The target is a transglutaminase family protein from Desulfobacterales.

Target sequence: MEKAYLQKSVYCDFDHTAVSSLARDLAKDEQGPARVTEAAFKYIRDNIRFGFDLVRVKASETLSKGYGVCYNKSLLLVALLRSNKIPSRMAYYPVNREFMRPAMGEACQTLTESFNHCFTQVLLNGEWIATDATLDTATYQKLFKPFQVSWGIDWNGKEDMQLYTEHITGPVVVIEDIDTAIQKDMGNVLPPPSEADAFFGPANQQMWQAVAAGS

Starting binder sequence: MEEVLSALFFILFEPTDEDIETLREVLGDDVDDVLDMIDEIREDPDKEKRAEMIEKAVEKLGKGLKRNGVPKKEAELIQRIFHYYLKIFHLFLN

Co-folded model of the target and the binder:
Amino acid sequence: MEKAYLQKSVYCDFDHTAVSSLARDLAKDEQGPARVTEAAFKYIRDNIRFGFDLVRVKASETLSKGYGVCYNKSLLLVALLRSNKIPSRMAYYPVNREFMRPAMGEACQTLTESFNHCFTQVLLNGEWIATDATLDTATYQKLFKPFQVSWGIDWNGKEDMQLYTEHITGPVVVIEDIDTAIQKDMGNVLPPPSEADAFFGPANQQMWQAVAAGS
Amino acid sequence: MEEVLSALFFILFEPTDEDIETLREVLGDDVDDVLDMIDEIREDPDKEKRAEMIEKAVEKLGKGLKRNGVPKKEAELIQRIFHYYLKIFHLFLN
């Protein structure tokens, strides 16, 4: 059971040198899995911007790009934790598309009315603790905090942290098999990976410019 | 061509004068036809007819880009990305 949440895979590619080296560096001065988890969460918060991308992206690729959506950032956190032998998994719950209005404005109408928000669950002291590495500090403070979004910017690795509790429209679903879950996408309406940057560019540039204007 | 792609993305919702002017620089008068086609797609309840109009709008965009001297490789990328934007837009319409 716990062994299933320690496995690498095609997308959870924590044997990639960049991922494994980062995971080792994050853990080297930390005592215990809660502290390692906190360090990994803070690394993603401080180094991986919120930005639009395809869901079908490897953890190593998100790390290299330096940005991602909830699925990408959750997968990277899971990869860093599993590399440190900390059982971890992705999970999602349905949210109303209005939760994206802080980042997208009226363009949030391009999302389906209800979509799945992904986050990480980590096994700490026998309990699955929710953590959500979706936002970076600047994006939260500039775009989401003014909309009264609650987020644990200084999460301590001990309590559940959930984003958008007021927008949740259904139960949490645990992802048992990351690769199977990620491979189910709408490929006929989304570009291939080689054109993803061009496709998401307008939304990312608008968002990143708005964030930078406040800093 | 980030500016052109940005204008194409945002005209699907509420075009600004700036977005339209950006597109006019690369489409000339064809921009008005593209905007009219988008409005027709938005208004038509028939999903199959909307899909046909999407193909026509992408073709019109491509011809306009070529007519206005946009390099072939760049124009083809713009067309493919606009096609994806319209496919997402189409799903959104019901």
């Amino acid at each position: 059971m716990e062994k299933a949440y320690l496995q690498k895979s095609v997308y959870c590619d924590f044997d990639h040198t960049a991922v494994s080296s980062l995971a080792r560096d994050l853990a080297k001065d930390e005592q215990g899995p809660a502290r390692v988890t906190e360090a990994a969460f803070k690394y993603i918060r401080d180094n991986i911007r919120f930005g639009f991308d395809l869901v079908r992206v490897k953890a190593s690729e998100t790390l290299s790009k330096g940005y991602g959506v909830c699925y990408n950032k959750s997968l990277l956190l899971v990869a860093l934790l599993r590399s440190n032998k900390i059982p971890s998994r992705m999970a999602y719950y349905p949210v109303n598309r209005e939760f994206m209005r802080p980042a997208m404005g009226e363009a949030c109408q391009t999302l389906t009315e209800s979509f799945n928000h992904c986050f990480t669950q980590v096994l700490l002291n026998g309990e699955w603790i929710a953590t959500d590495a979706t936002l970076d500090t600047a994006t939260y403070q500039k775009l989401f905090k003014p909309f009264q979004v609650s987020w644990g910017i200084d999460w301590n690795g001990k309590e559940d942290m959930q984003l958008y509790t007021e927008h949740i429209t259904g139960p949490v679903v645990v992802i048992e098999d990351i690769d199977t879950a990620i491979q189910k996408d709408m490929g006929n309406v989304l570009p291939p990976p080689s054109e993803a940057d061009a496709f998401f560019g307008p939304a990312n540039q608008q968002m990143w410019q708005a964030v930078a204007a406040g800093s | 061509m980030e500016e052109v792609l940005s204008a194409l993305f945002f005209i699907l919702f509420e075009p600004t004068d700036e977005d339209i002017e950006t597109l006019r620089e690369v489409l000339g008068d064809d921009v008005d036809d593209v905007l009219d086609m988008i409005d027709e797609i938005r208004e038509d309840p028939d999903k199959e007819k909307r899909a046909e109009m999407i193909e026509k709008a992408v073709e019109k965009l491509g011809k306009g880009l070529k007519r206005n001297g946009v390099p072939k490789k760049e124009a083809e990328l713009i067309q493919r990305i606009f096609h994806y934007y319209l496919k997402i837009f189409h799903l959104f319409l019901n």

All structures and changes in binding described here are computed predictions, not laboratory measurements.

The first candidate is L5G+L91F. Leu5, in the binder's first helix, rests against the target's Ala198, and Leu91, in its fifth, against the target's Val189. Predicted binding is far weaker, so the starting sequence remains the working design. No reliable pose emerges. Glycine removes a nonpolar side chain and tends to loosen helices, while phenylalanine adds bulk; either could contribute.

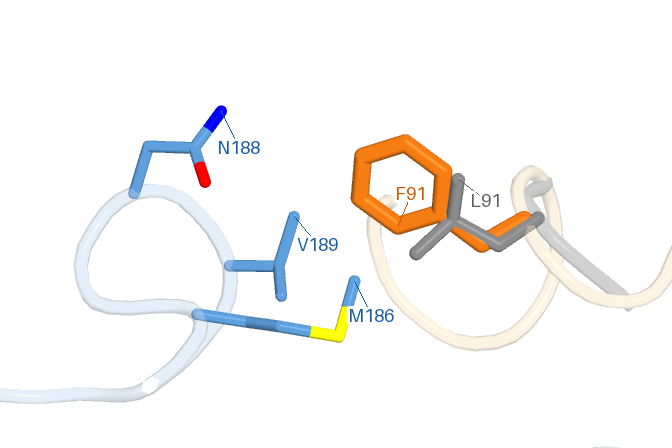
L91F is shown on the earlier pose near target Met186, Asn188 and Val189, with the old side chain gray, the new one orange and target residues blue. Each close-up shows one of several predicted models, with close polar atoms joined by dashes; some don't hold up in repeat predictions, and the text doesn't count them.

In R80F+Y84W, both changes fall in the fifth helix. Arg80 forms a salt bridge with the target's Glu195, and Tyr84 lies against target Val189, Leu190, Pro191, Pro192 and Phe199. Predicted affinity falls sharply, and the binder cannot be placed with confidence. Phenylalanine cannot pair with a charge, and tryptophan may be too large for the tyrosine's site.

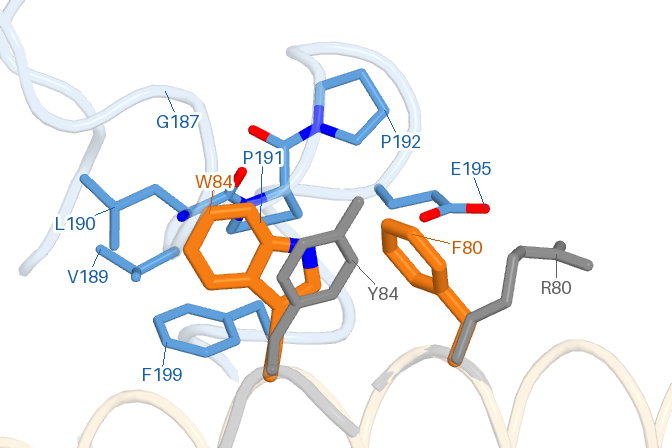
R80F+Y84W is overlaid on the earlier pose beside target Val189, Pro191, Pro192, Glu195 and Phe199.

F9L+Y84K replaces the same tyrosine along with Phe9, which contacts the target's Pro202. This candidate is predicted to bind much more weakly, with no dependable pose. Aromatic rings fit well against prolines, so losing these rings and bringing a charge to a nonpolar patch is a plausible cause.

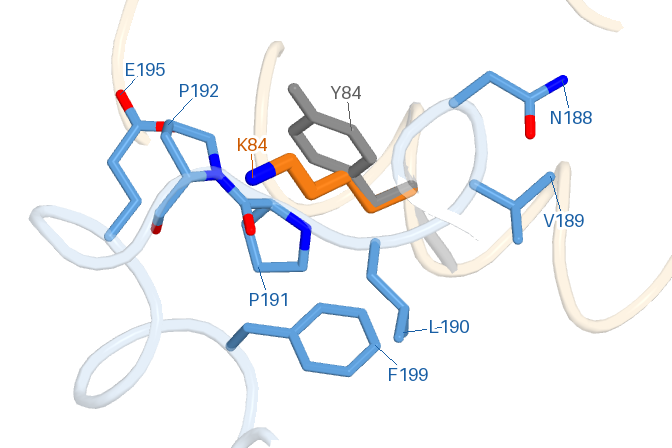
Y84K is overlaid on the earlier pose near the target's Asn188 to Pro192, Glu195 and Phe199.

Next, F13H+L91F alters Phe13, which touches the target's Thr110, and Leu91, beside target Val189. The pair is expected to hurt and is dropped. His13 meets target Ala107 instead, and Phe91 makes no lasting contact, so lost nonpolar packing may be responsible. Because a pose survives here with L91F, L5G probably contributed to the larger loss in the first candidate.

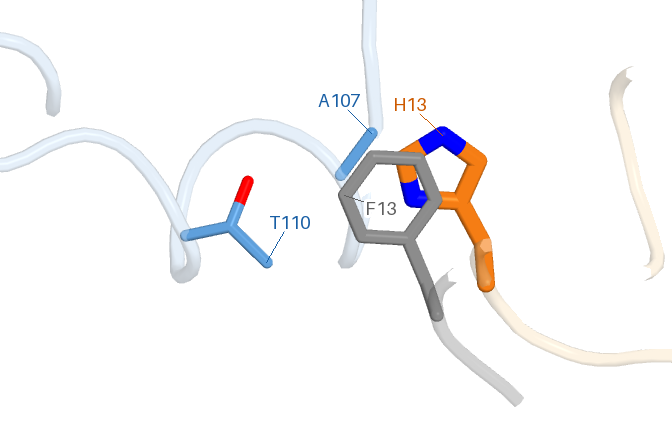
F13H is shown with target Ala107 and Thr110.

Y85K+K87E changes residues that hydrogen-bond to the target's backbone: Tyr85 at Phe199, against which it also rests, and Lys87 at Asn188, while touching Val189. Predicted binding weakens greatly, leaving the pose uncertain. Flexible, charged lysine may be a poor substitute for a ring beside Phe199, and glutamate cannot donate the hydrogen bond that the Lys87 side chain can.

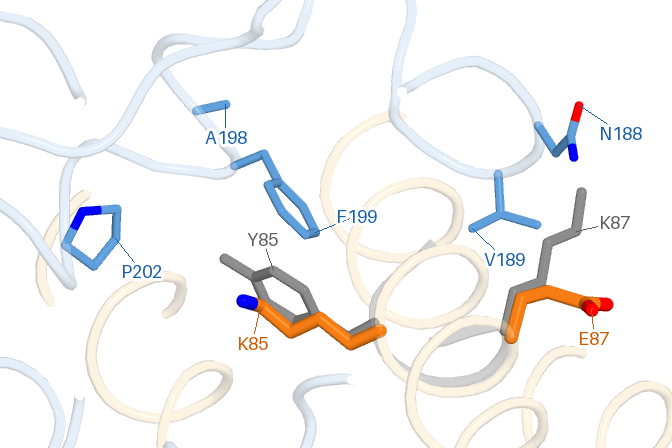
Y85K+K87E is shown with target Asn188, Val189, Ala198, Phe199 and Pro202.

L77A+I81P involves Leu77, which leans on the target's Glu195, and Ile81, which sits against target Ala198 and Phe199. A large drop in predicted affinity follows, without a credible pose. Alanine shortens the side chain's reach, and proline probably disturbs the helix that carries most of the interface.

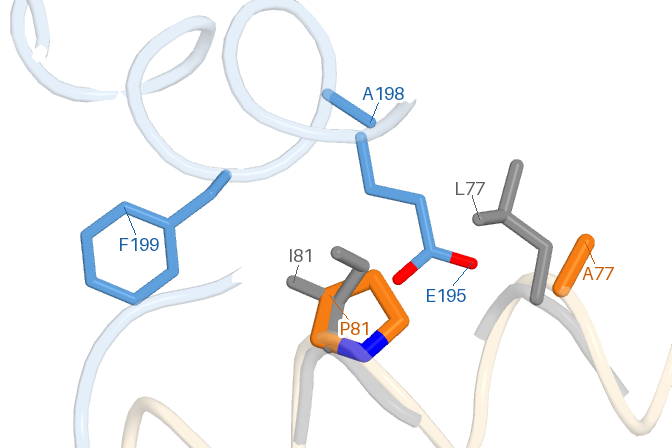
L77A+I81P is overlaid on the earlier pose beside target Glu195, Ala198 and Phe199.

H83G+L93H changes fifth-helix residues that have no steady contact with the target. The candidate is predicted to bind more tightly and becomes the working design. Neither Gly83 nor His93 engages the target consistently at this stage, so the contacts do not explain the gain.

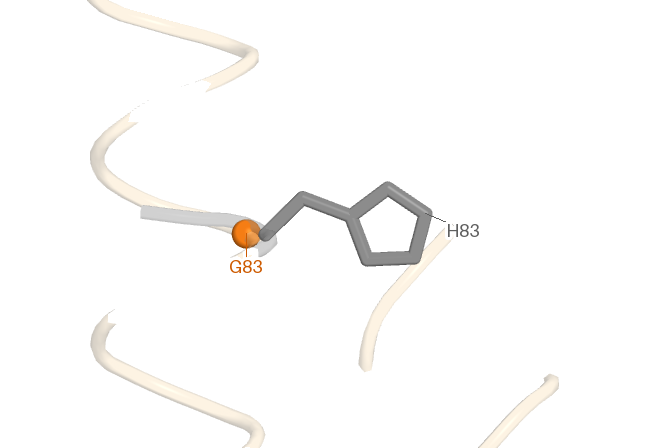
H83G is shown, with no target residue near enough to draw.

In L77F+K87D, Leu77 again starts against the target's Glu195, while Lys87 now only grazes target Val189. Predicted affinity falls, and the changes are not kept. Phe77 reaches both Glu195 and Ala198, and the binder's Tyr84 gains a hydrogen bond to Glu195, but Asp87 has no stable partner. Binder residues Leu5, Arg80 and Ile81 lose their packing against Ala198, Glu195 and Phe199, respectively. The larger ring may gain contact at its neighbours' expense.

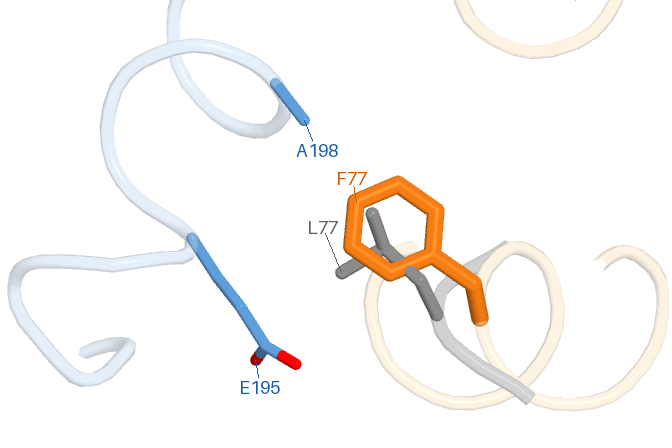
L77F is shown with target Glu195 and Ala198.

F13M+I81D replaces Phe13, next to the target's Thr110, and Ile81, next to target Ala198 and Phe199. The combination is expected to hurt badly, and no trustworthy pose is found. Aspartate would bury a charge on a nonpolar surface close to the acidic Glu195, though the loss of the ring at position 13 may also matter.

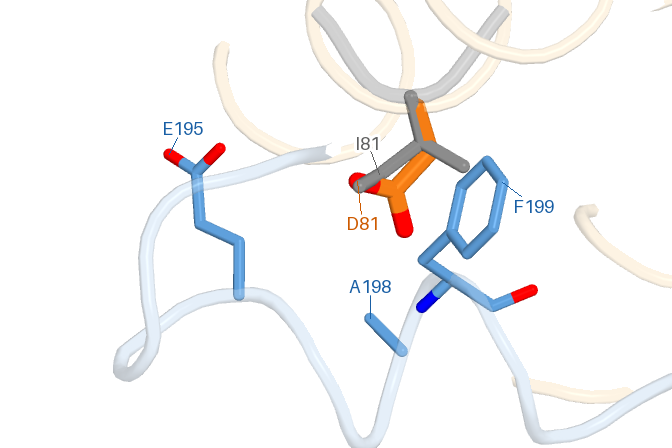
I81D is overlaid on the earlier pose near target Glu195, Ala198 and Phe199.

E14K+I81F changes the same isoleucine together with Glu14, a binder loop residue close to the like charge of the target's Glu106. Predicted binding is much weaker, and the binder's placement is unresolved. Lysine should relieve the repulsion, so suspicion falls on crowding by Phe81, although neither change is tested alone.

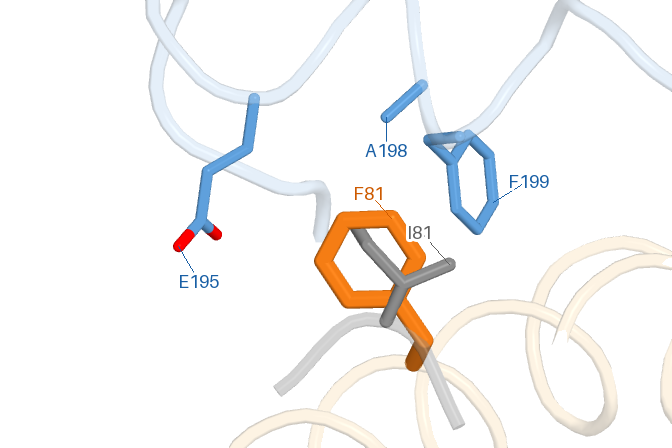
I81F is shown with target Glu195, Ala198 and Phe199.

P15R+M53K alters Pro15, in a binder loop, and Met53, in the fourth helix, neither of which regularly touches the target. Predicted affinity rises, and both changes join the working design. Arg15 and Lys53 also lack steady contacts, but the binder's Phe13 now reaches target Glu106. Replacing the proline may let the nearby end of the first helix settle differently, although the contacts leave the cause open.

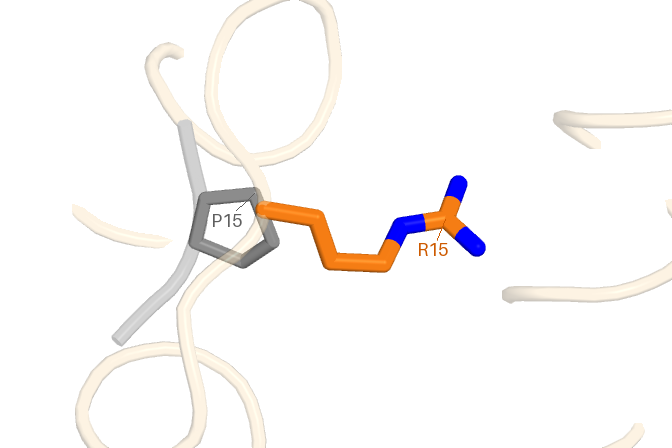
P15R is shown, with no target residue within drawing range.

L5H+R80Y returns to Leu5, against the target's Ala198, and Arg80, paired with target Glu195. The candidate is predicted to bind far more weakly and has no convincing pose. As with R80F, an aromatic ring cannot preserve the salt bridge, and histidine may be too polar to replace the leucine.

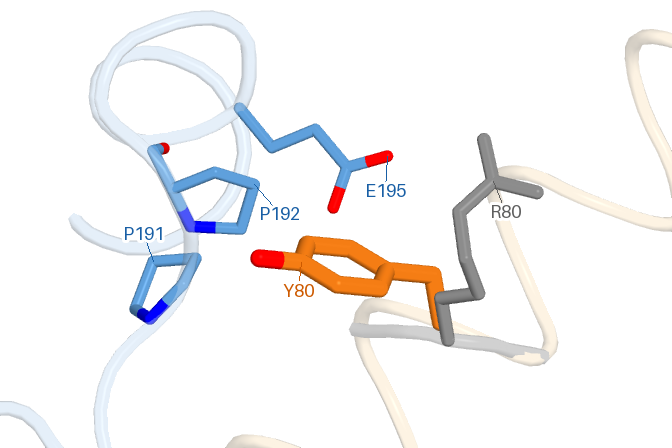
R80Y is overlaid on the earlier pose beside target Pro191, Pro192 and Glu195.

S6D+Y84F changes Ser6, which touches the target's Pro202, and Tyr84, which spans target Val189 to Pro192 and Phe199. Predicted affinity drops steeply. The binder shifts: Asp6 makes no steady contact, and Phe84 retains only Pro191 and Phe199. The binder's Leu5, Phe9 and Phe13 also part from target Ala198, Ala107 and Glu106, respectively. The new charge may displace the first helix, or the tyrosine's hydroxyl may help seat its ring.

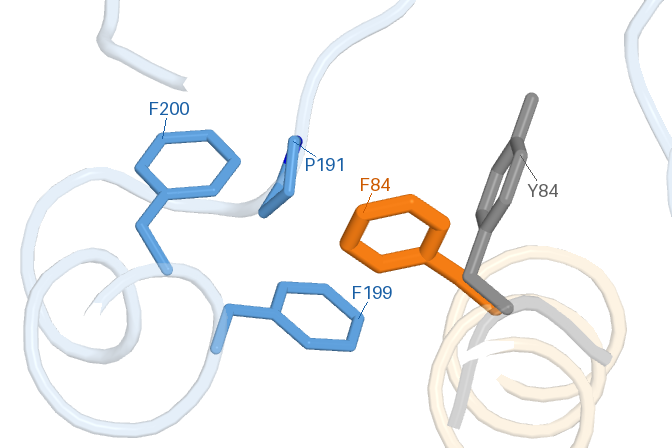
Y84F is shown with target Pro191, Phe199 and Phe200, with the old binder overlaid on the new pose.

In I81D+I88T, Ile81 starts against the target's Ala198 and Phe199, and Ile88 against its Thr110 and Phe199. Predicted binding is far weaker, and no pose is well supported. Both replacements are smaller and more polar, which probably undermines the hydrophobic cover around Phe199.

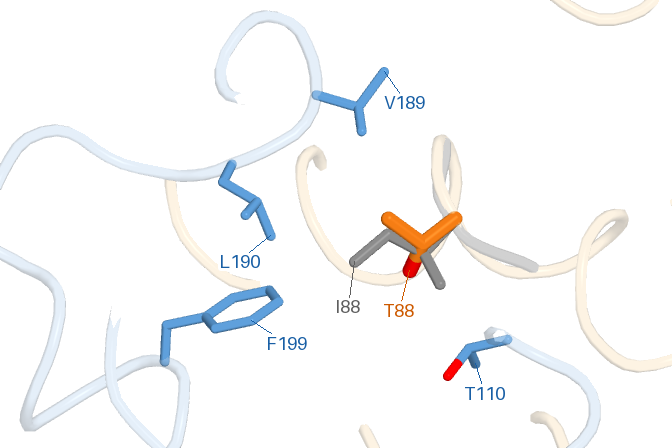
I88T is overlaid on the earlier pose near target Thr110, Val189, Leu190 and Phe199.

Y85H+H90F changes Tyr85, which rests on the target's Phe199 and hydrogen-bonds to its backbone, and His90, which has no steady target contact. The pair is expected to help and enters the working design. His85 preserves both interactions, while Phe90 has no consistent partner. The binder's Phe89 now meets target Gln109 and Thr110, and its His93 hydrogen-bonds to the Thr110 backbone. In exchange, binder residues Phe9, Tyr84 and Ile88 lose contact with Ala203, Pro192 and Thr110, respectively. A smaller ring that still donates a hydrogen bond may let the helix reseat, though H90F could share the credit.

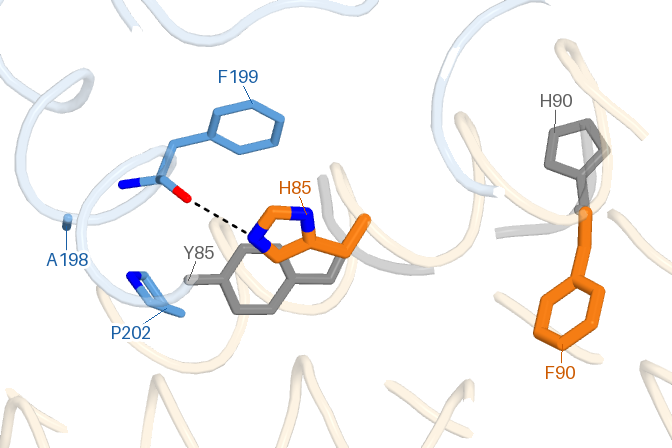
Y85H+H90F is shown with target Ala198, Phe199 and Pro202.

This last working design is the best overall, carrying P15R+M53K+H83G+Y85H+H90F+L93H. It is predicted to bind far more tightly than the starting binder, with a confidently modelled interface.

Final binder sequence: MEEVLSALFFILFERTDEDIETLREVLGDDVDDVLDMIDEIREDPDKEKRAEKIEKAVEKLGKGLKRNGVPKKEAELIQRIFGYHLKIFFLFHN

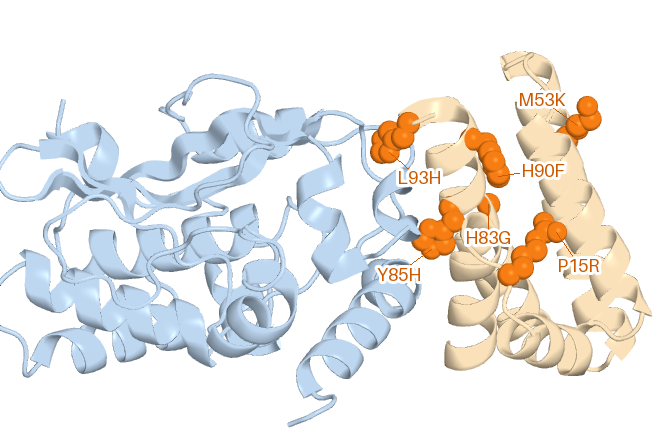
The final complex is shown with the target pale blue, the binder pale orange and the side chains that differ from the start as orange spheres.

For this target, the predictions favor a binder helix that surrounds Phe199 with closely fitted side chains. On the binder, that means isoleucine at 81 and 88, tyrosine at 84 against the target's Val189 to Pro191 loop, and a hydrogen-bonding ring at 85, with histidine in the best design. Arg80 supplies the charge that pairs with target Glu195, with Leu77 alongside. The first helix contributes nonpolar side chains: Leu5 at target Ala198, and Phe9, Phe10 and Phe13 across target Ala107, Thr110, Pro202 and Gln206. At the binder's far end, Phe89 and Phe92 add packing, while polar His93 and Asn94 hydrogen-bond to the target's backbone at Gln109, Thr110 and Thr112 and to Arg97.

The predictions disfavor charges at binder positions 81, 84 and 85, larger rings at 77, 81 and 84, proline or glycine in place of helical contact residues, and loss of the Arg80 salt bridge. Since every change comes in a pair, these preferences are inferences. Each predicted gain leaves the central contacts largely intact and alters at least one residue with no steady target contact, so such positions also deserve attention.